The target is the DNA damage-inducible protein DinB from an unclassified Chryseobacterium.

Target sequence: MTDFQKYIQRYLDVIPSADWKSEMEVWGERTTQLYQKLSGKEGDFAYAPGKWTLKEVLQHLIDSERIFAYRALRFSRKDKTPLPGWDETMYGETYLLNNRSVESLVDEFKSLRKSHVLFFKHLTEGQLAETGIANGNAISVKTLGQLIVGHNIHHLNVIKERYLPILKQTS

Starting nanobody, numbered sequentially along the chain: EVQLVESGGGLVQAGESLRLSCAASGSLRGAYLLGWYRQPPGKQREGVAAIYGFDDEDYAESVKGRFAISKANAKNTVYLQMNSLRPEDTAVYYCKVGKGSSDYWGQGTQVTVSS

Here is the predicted structure of the unmutated complex.
Amino acid sequence: MTDFQKYIQRYLDVIPSADWKSEMEVWGERTTQLYQKLSGKEGDFAYAPGKWTLKEVLQHLIDSERIFAYRALRFSRKDKTPLPGWDETMYGETYLLNNRSVESLVDEFKSLRKSHVLFFKHLTEGQLAETGIANGNAISVKTLGQLIVGHNIHHLNVIKERYLPILKQTS
Amino acid sequence: EVQLVESGGGLVQAGESLRLSCAASGSLRGAYLLGWYRQPPGKQREGVAAIYGFDDEDYAESVKGRFAISKANAKNTVYLQMNSLRPEDTAVYYCKVGKGSSDYWGQGTQVTVSS
């Protein structure tokens, strides 16, 4: 495996079952439930200088899912146009979330996830097998759907490991 | 093209600390991987620590709790803080940057830990 494939596999490995389509819906709901319990102040919390706030993590999940699904859409239509990467650090520097509520971000996330659950549900096995070039690397529509799930789970694990213990100490 | 130059290696006693630096000639923004690898004498190169994307840190089990990876995007630099060094940490340490379709490697810096 190339190092890029190993990087991708780290996200795929956290998916708890082979039924990644069902996991997409389950982990969407778990993310929603986690964020709905946060106060406005907790939404602005970062566990260390230079780390994202919990709102910024959710915005990153939204941005990444839009990009992964956009790639999946084009490749599922046999569009062979090579697609660029994105700079998630640069995107994070553009986030102006002081006036956006956690509730507003959750509403956007829920709507986005519902759309993508439906999109992947109705793809055939042949469409899921279609590949394209994204950020100079070959990737399948199926793998892009799995990335939505694995990337989501990864960030929930980071929240549980690094954010929640500190917030519990200050409660 | 990104050129990478490691520094901060050297000879130290077991239990001491070192901080490695990897200076990049270009921006580290948008890299999918910022990593440190090492090649112990007579062995294959192995992963030590990595940042995937923005903040996804991963460590080899043998260094977990002792080593810490970090980055300073404004300085185009990746760091490896190595605490509680052991003789088995002796290796040539390499910086790696994965960006776009390309992977970039530094030339390596020697770390030798004496008992």
């Amino acid at each position: 495996m190339t190092d890029f494939q190993k990087y991708i596999q780290r996200y795929l490995d956290v998916i708890p079952s082979a039924d990644w389509k069902s996991e997409m819906e389950v982990w969407g709901e778990r993310t929603t439930q986690l964020y709905q319990k946060l106060s406005g102040k907790e939404g602005d919390f970062a566990y260390a200088p230079g780390k994202w706030t919990l709102k910024e993590v959710l915005q990153h999940l939204i941005d990444s899912e839009r990009i992964f699904a956009y790639r999946a859409l084009r490749f599922s239509r046999k569009d062979k146009t090579p697609l660029p990467g994105w700079d998630e650090t640069m995107y994070g520097e553009t986030y102006l979330l002081n006036n956006r509520s956690v509730e507003s971000l959750v509403d956007e996330f829920k709507s986005l996830r519902k759309s993508h659950v439906l999109f992947f549900k109705h793809l055939t096995e042949g469409q899921l097998a279609e590949t394209g070039i994204a950020n100079g690397n070959a990737i399948s529509v199926k793998t892009l759907g799995q990335l939505i799930v694995g990337h989501n789970i990864h960030h929930l694990n980071v929240i549980k490991e690094r954010y929640l213990p500190i917030l519990k100490q200050t409660s | 093209e990104v050129q990478l130059v490691e520094s901060g290696g050297g000879l130290v006693q077991a239990g001491e600390s070192l901080r490695l630096s990897c200076a990049a000639s270009g921006s580290l923004r948008g890299a999918y991987l910022l990593g440190w690898y090492r090649q112990p004498p007579g062995k294959q190169r192995e992963g030590v620590a990595a940042i995937y994307g923005f903040d996804d840190e991963d460590y080899a089990e043998s260094v977990k709790g002792r080593f810490a990876i970090s980055k300073a995007n404004a300085k185009n630099t990746v760091y490896l803080q190595m605490n509680s060094l052991r003789p088995e940490d002796t290796a040539v340490y390499y910086c790696k940057v994965g960006k776009g379709s390309s992977d970039y490697w530094g030339q390596g810096t020697q770390v030798t830990v004496s008992s």

All structures and effects on binding described here are inferred by computation, not observed in experiments.

Within the binder, the D103Y change is predicted to decrease affinity for the target. In the starting design, D103 of CDR3 lies close to the target's D3, which carries the same negative charge. Tyrosine removes that pairing, but the mutant yields no reliable model of the complex, so contacts cannot explain the loss. The starting design remains the template, the best design so far and the basis for the next mutation.

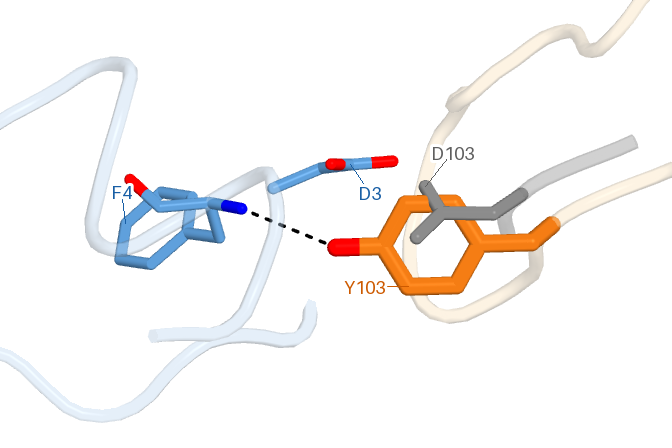
D103Y near the target's D3 and F4, with the old side chain in gray, the new one in orange and target residues in blue. Here and below, any dashes link polar atoms that lie close in one sampled model; the discussion ignores those that don't recur across predictions.

There is reason to expect that Y52W/D103E makes binding stronger. In CDR2, Y52 rests against the target's Y7 and R10, and the larger tryptophan extends this contact to K6. E103 keeps its charge near the target's D3 but now also packs against it. The binder's G53 gains a backbone hydrogen bond to the target's Y11, while its F54 leaves the target's W52 and meets Y11 and H151. This step cannot apportion the gain between the mutations, and both enter the template.

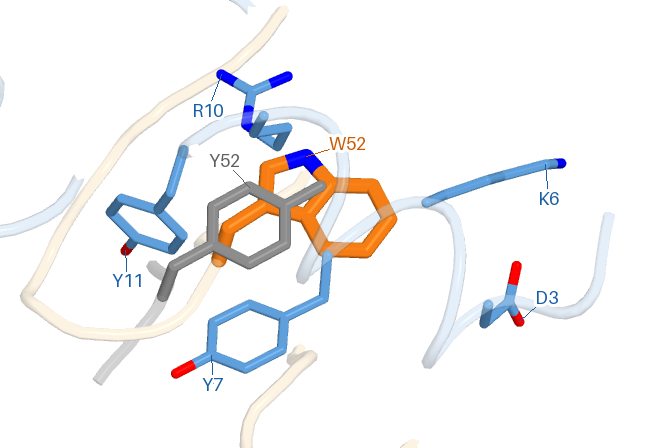
Y52W with the target's D3, K6, Y7, R10 and Y11.

G53F/F54L makes predicted binding weaker. F53 keeps the backbone hydrogen bond to the target's Y11 and adds packing against Y7, W86 and E88. L54 still touches the target's H60, E88 and H151 but no longer Y11. Farther away, the binder's R29 loses its salt bridge to the target's E93, and its S101 leaves G136. Moving the ring along CDR2 may disturb how the other loops sit, and the pair is discarded.

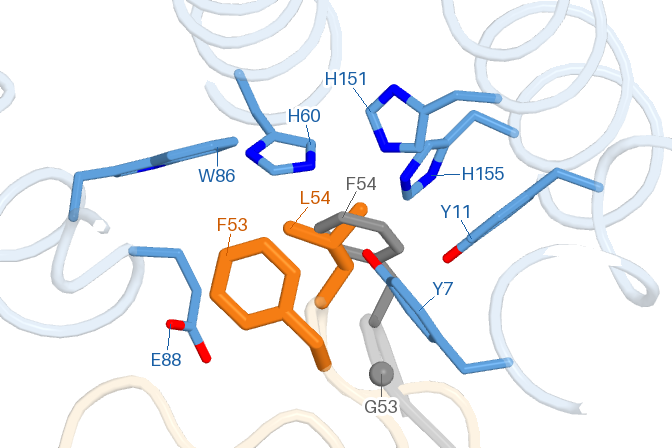
G53F/F54L among the target's Y7, Y11, H60, W86, E88 and H151.

It would seem from the model that G53S leaves affinity much lower. Serine packs against the target's Y7 and hydrogen bonds to it, but the backbone bond to Y11 disappears. The binder's F54 shifts from Y11 toward the target's W52 and H155, and the target's D3 loses the binder's Y32 while gaining a hydrogen bond from Y37. Since both replacements of G53 occur in poorer designs despite adding contacts, the loop may need glycine's small size or backbone freedom. The template keeps G53.

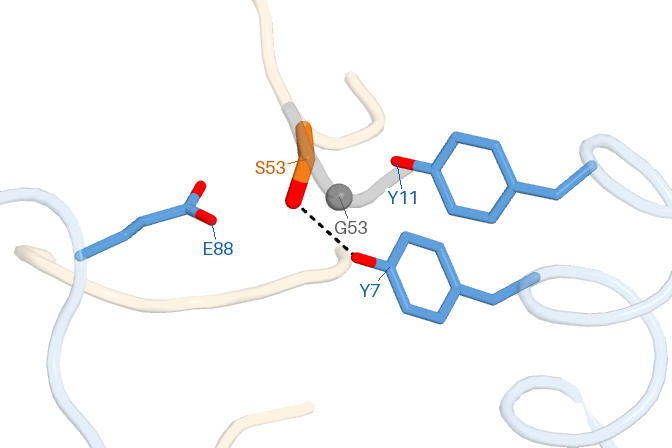
G53S beside the target's Y7, Y11 and E88.

The R29H/L33R change in CDR1 decreases the binder's computed affinity. H29 lies against the target's D87 and M90 but gives up arginine's salt bridge to E93, whereas R33 adds a salt bridge to the target's D3, which leucine only touched. CDR2 also rearranges: G53 and F54 lose the target's Y11, F54 trades H60 for W52 and T89, and E57 pairs with K51. The new charge pairs apparently do not repay the losses, and neither mutation is kept.

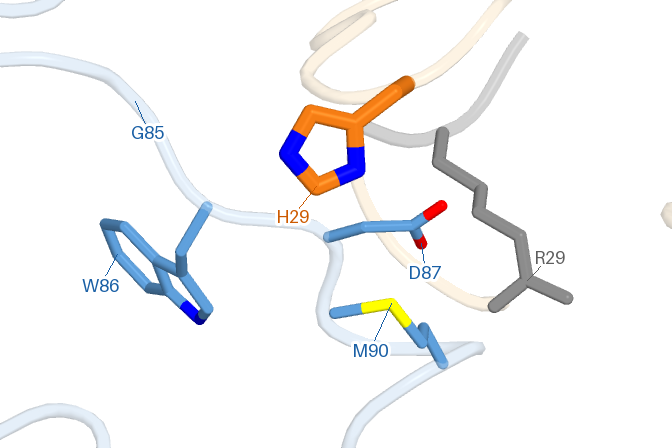
R29H near the target's G85, W86, D87 and M90, with the old binder laid onto the new pose.

F54Y can be expected to make binding stronger. F54 sits among the target's Y11, H60, E88 and H151, whereas Y54 lies against the target's W52 and E88 and makes a backbone hydrogen bond to E88. The added hydroxyl may favor this placement, although no hydrogen bond is assigned to it. The binder's G53 loses its bond to the target's Y11, so that bond is evidently dispensable. Y54 joins the template.

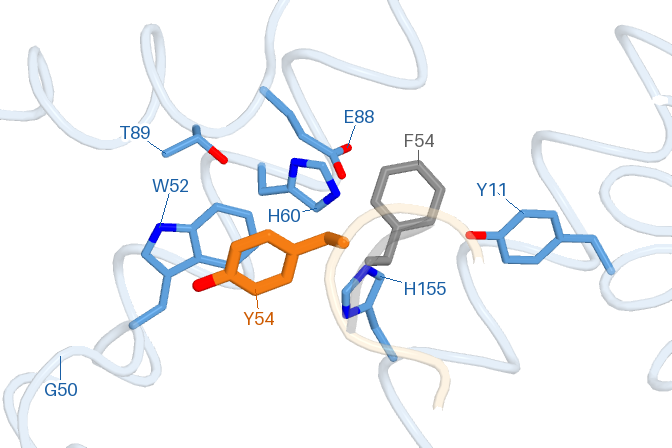
F54Y with the target's Y11, W52, H60, E88 and T89.

G100T/E103L makes modelled binding weaker. T100 preserves glycine's backbone hydrogen bond to the target's N137, and L103 still packs against the target's D3, now without a like charge. However, the binder's S101 loses contact with the target's G136, perhaps because a branched neighbor alters the CDR3 loop. As in the first step, removing the acid at 103 brings no evident reward, though its effect here is not separable. The template is unchanged.

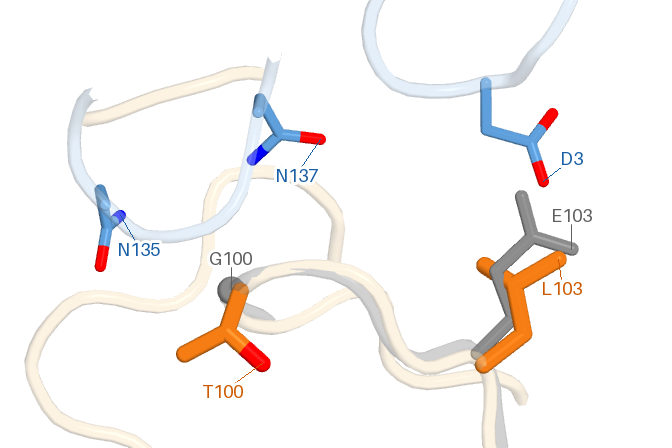
G100T/E103L with the target's D3, N135 and N137.

S101N appears to leave predicted affinity about where it was. Serine and asparagine both rest against the target's G136, and the longer amide finds no additional partner. This CDR3 position seems to accept either small polar side chain, and the template retains serine.

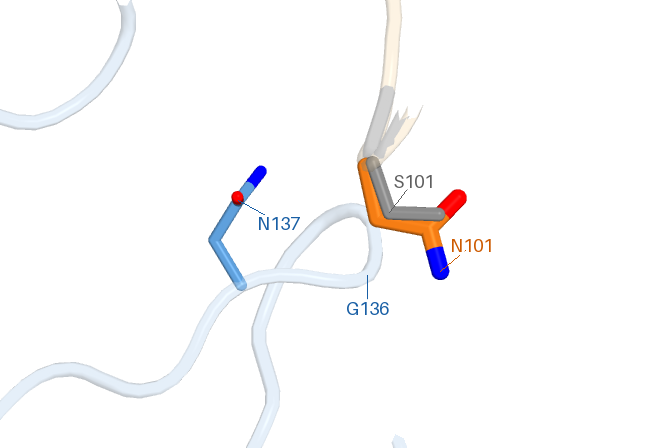
S101N next to the target's G136 and N137.

Within the binder, the W52Y/Y54P change is expected to decrease affinity. Y52 holds the target's Y7 and R10 but loses K6. P54 still touches the target's W52 and E88, but the backbone hydrogen bond to E88 is gone, consistent with proline's lack of an amide hydrogen. The binder's D55 gains contacts with the target's H154, V158 and R162, while D58 stops packing against R10. The gains apparently fall short, and both mutations are rejected.

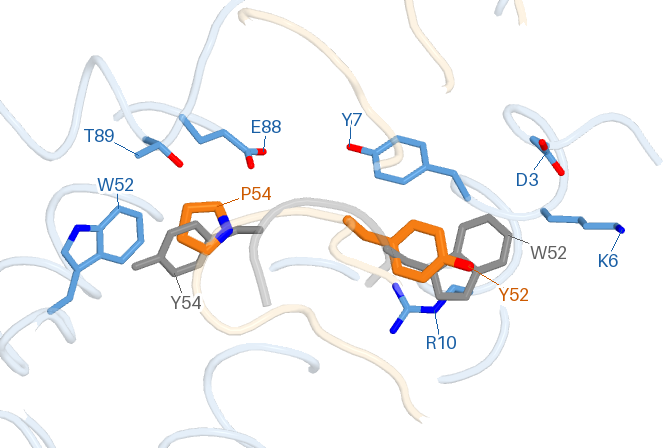
W52Y/Y54P with the target's K6, Y7, R10, W52 and E88.

There is reason to expect that W52F/Y54A makes binding much weaker. F52, like tyrosine, contacts the target's Y7 and R10 but not K6. A54 keeps both packing and the backbone hydrogen bond with the target's E88, yet no longer reaches the target's W52. Shrinking both aromatic residues probably strips away too much contact surface for that bond to compensate. The template keeps its W52 and Y54.

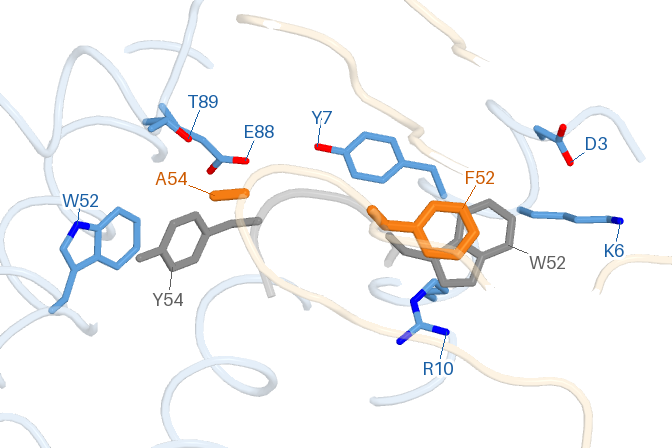
W52F/Y54A with the target's K6, Y7, R10, W52 and E88.

L34V/G98S makes computed binding stronger. Position 34 in CDR1 has no persistent contact with the target as either leucine or valine. G98 in CDR3 has none either, but S98 packs against the target's D3 and hydrogen bonds to it, as suits a small hydroxyl beside a carboxylate. The binder's Y54 loses its packing against the target's E88 in this model. Serine offers the more visible explanation, although an indirect effect of V34 cannot be excluded. Both are carried forward.

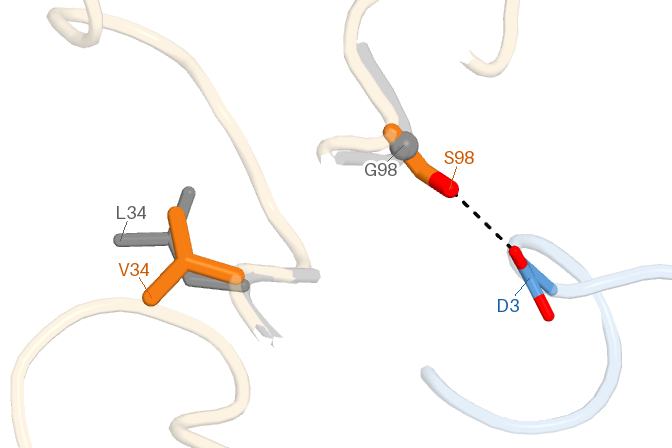
L34V/G98S with the target's D3.

It would seem that G100H leaves predicted affinity lower. Histidine retains the backbone hydrogen bond to the target's N137 and adds a hydrogen bond to N135, so the contacts do not account for the decline. Taken with the earlier threonine variant, the result suggests that this part of CDR3 prefers glycine, which stays in the template.

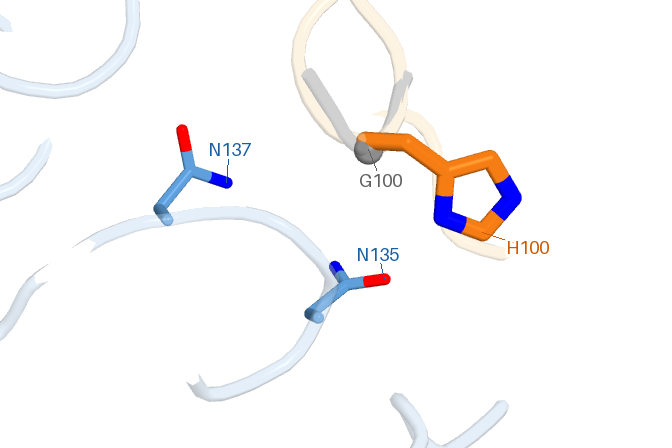
G100H beside the target's N135 and N137.

The Y32F/D58E change increases the binder's modelled affinity. In CDR1, F32 packs against the target's D3, F4 and Y7, just as tyrosine did. In CDR2, E58 preserves aspartate's packing and salt bridge with the target's R10. The unchanged partners leave the gain unexplained, although shedding a hydroxyl or lengthening the acid could refine the fit. The template takes both mutations.

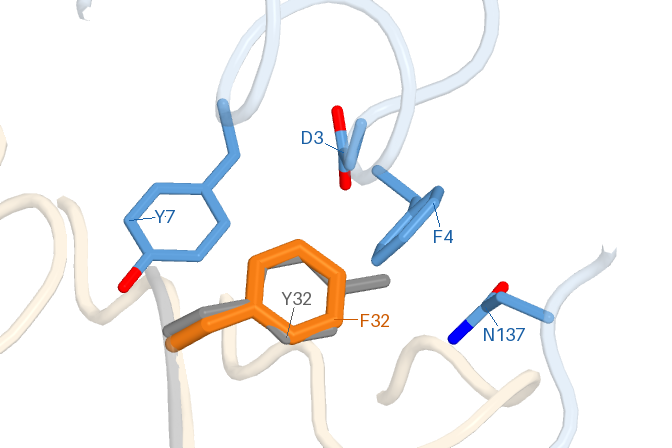
Y32F with the target's D3, F4, Y7 and N137.

Y54F/E58F is expected to make binding weaker. F54 has the same contacts as the template's tyrosine, which again packs against the target's W52 and E88 and bonds to E88 through its backbone. F58, however, loses the salt bridge and only grazes the target's R10. That lost charge pair is a plausible cause, but the earlier preference for tyrosine at 54 means that both mutations may contribute. Neither is retained.

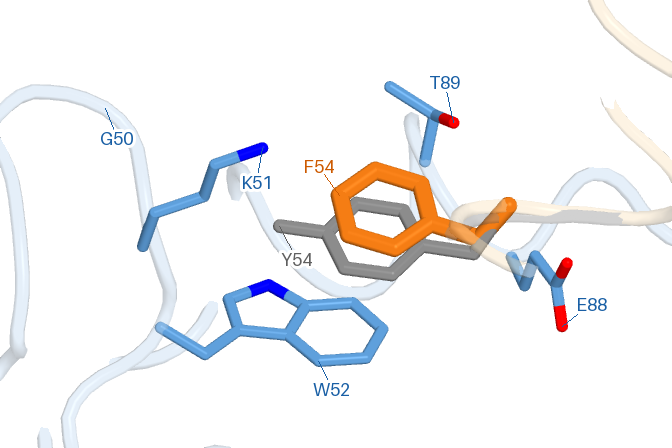
Y54F with the target's G50, K51, W52, E88 and T89.

W52F/Y54F makes predicted binding much weaker. F52 again loses the target's K6. F54 keeps its contact with the target's W52 and the backbone hydrogen bond to E88, but no longer packs against E88. The binder's R29 also loses a salt bridge to the target's D87. Even with both positions still aromatic, CDR2 seems to fit less well, and the template stands.

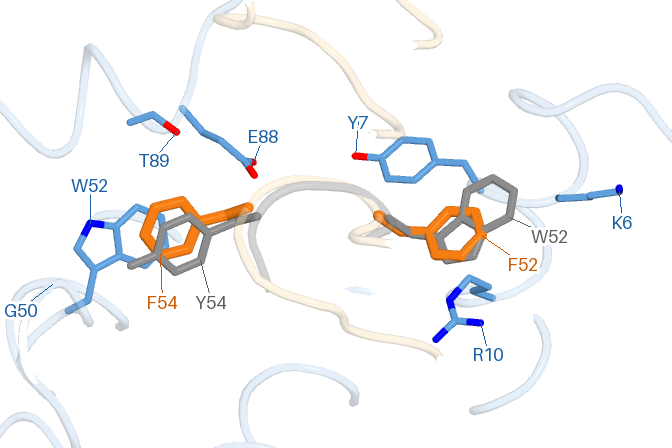
W52F/Y54F with the target's K6, Y7, R10, W52 and E88.

The model suggests that W52F alone leaves affinity lower. Phenylalanine keeps the target's Y7 and R10 and loses K6, with no other contact changing. This isolates the value of the binder's tryptophan, whose broad ring system probably spans the helix better than a single ring. The decline is smaller than with W52F/Y54F, which also supports tyrosine at 54. The mutation is not adopted.

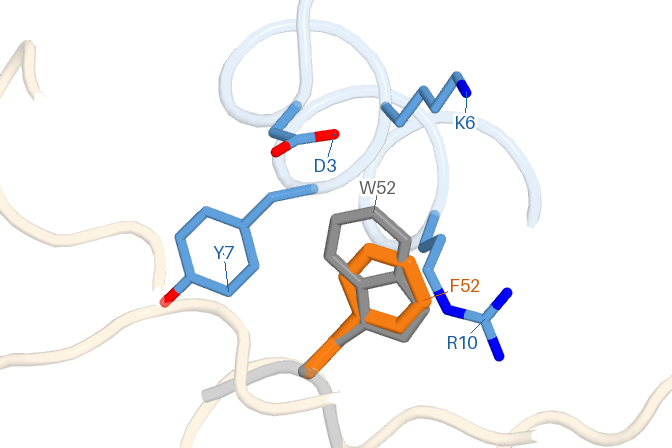
W52F against the target's D3, K6, Y7 and R10.

The best design overall carries Y32F/L34V/Y52W/F54Y/D58E/G98S/D103E. It is predicted to bind far better than the starting nanobody, and its interface is modelled with confidence.

Final sequence: EVQLVESGGGLVQAGESLRLSCAASGSLRGAFLVGWYRQPPGKQREGVAAIWGYDDEEYAESVKGRFAISKANAKNTVYLQMNSLRPEDTAVYYCKVSKGSSEYWGQGTQVTVSS

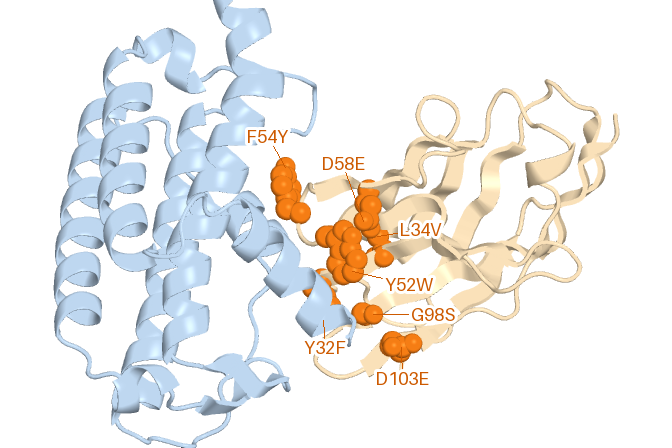
The final complex, with the target in pale blue, the binder in pale orange and side chains that differ from the start as orange spheres.

The predictions favor a binder that covers the target's N-terminal helix with aromatic side chains: tryptophan at 52 across K6, Y7 and R10, and phenylalanine at 32 against D3, F4 and Y7. They also favor tyrosine at 54, lying against the target's W52 and E88 with its backbone bonded to E88. Complementary polar groups surround these rings. The binder's D56 and E58 pair with the target's R10, its K96 and S98 engage D3, and its R29 bridges to D87 and E93, while its D55 and the backbone of G100 hydrogen bond to H154 and N137, respectively.

The same predictions argue against smaller rings at binder position 52, against replacing Y54, and against adding side chains at G53 or G100, even when these create contacts. Designs that give up the charge at 29, 58 or 103 also fare worse, although only position 103 is changed on its own. An acid there remains favored despite the target's nearby D3, so a like charge in a model is not sufficient reason to remove it.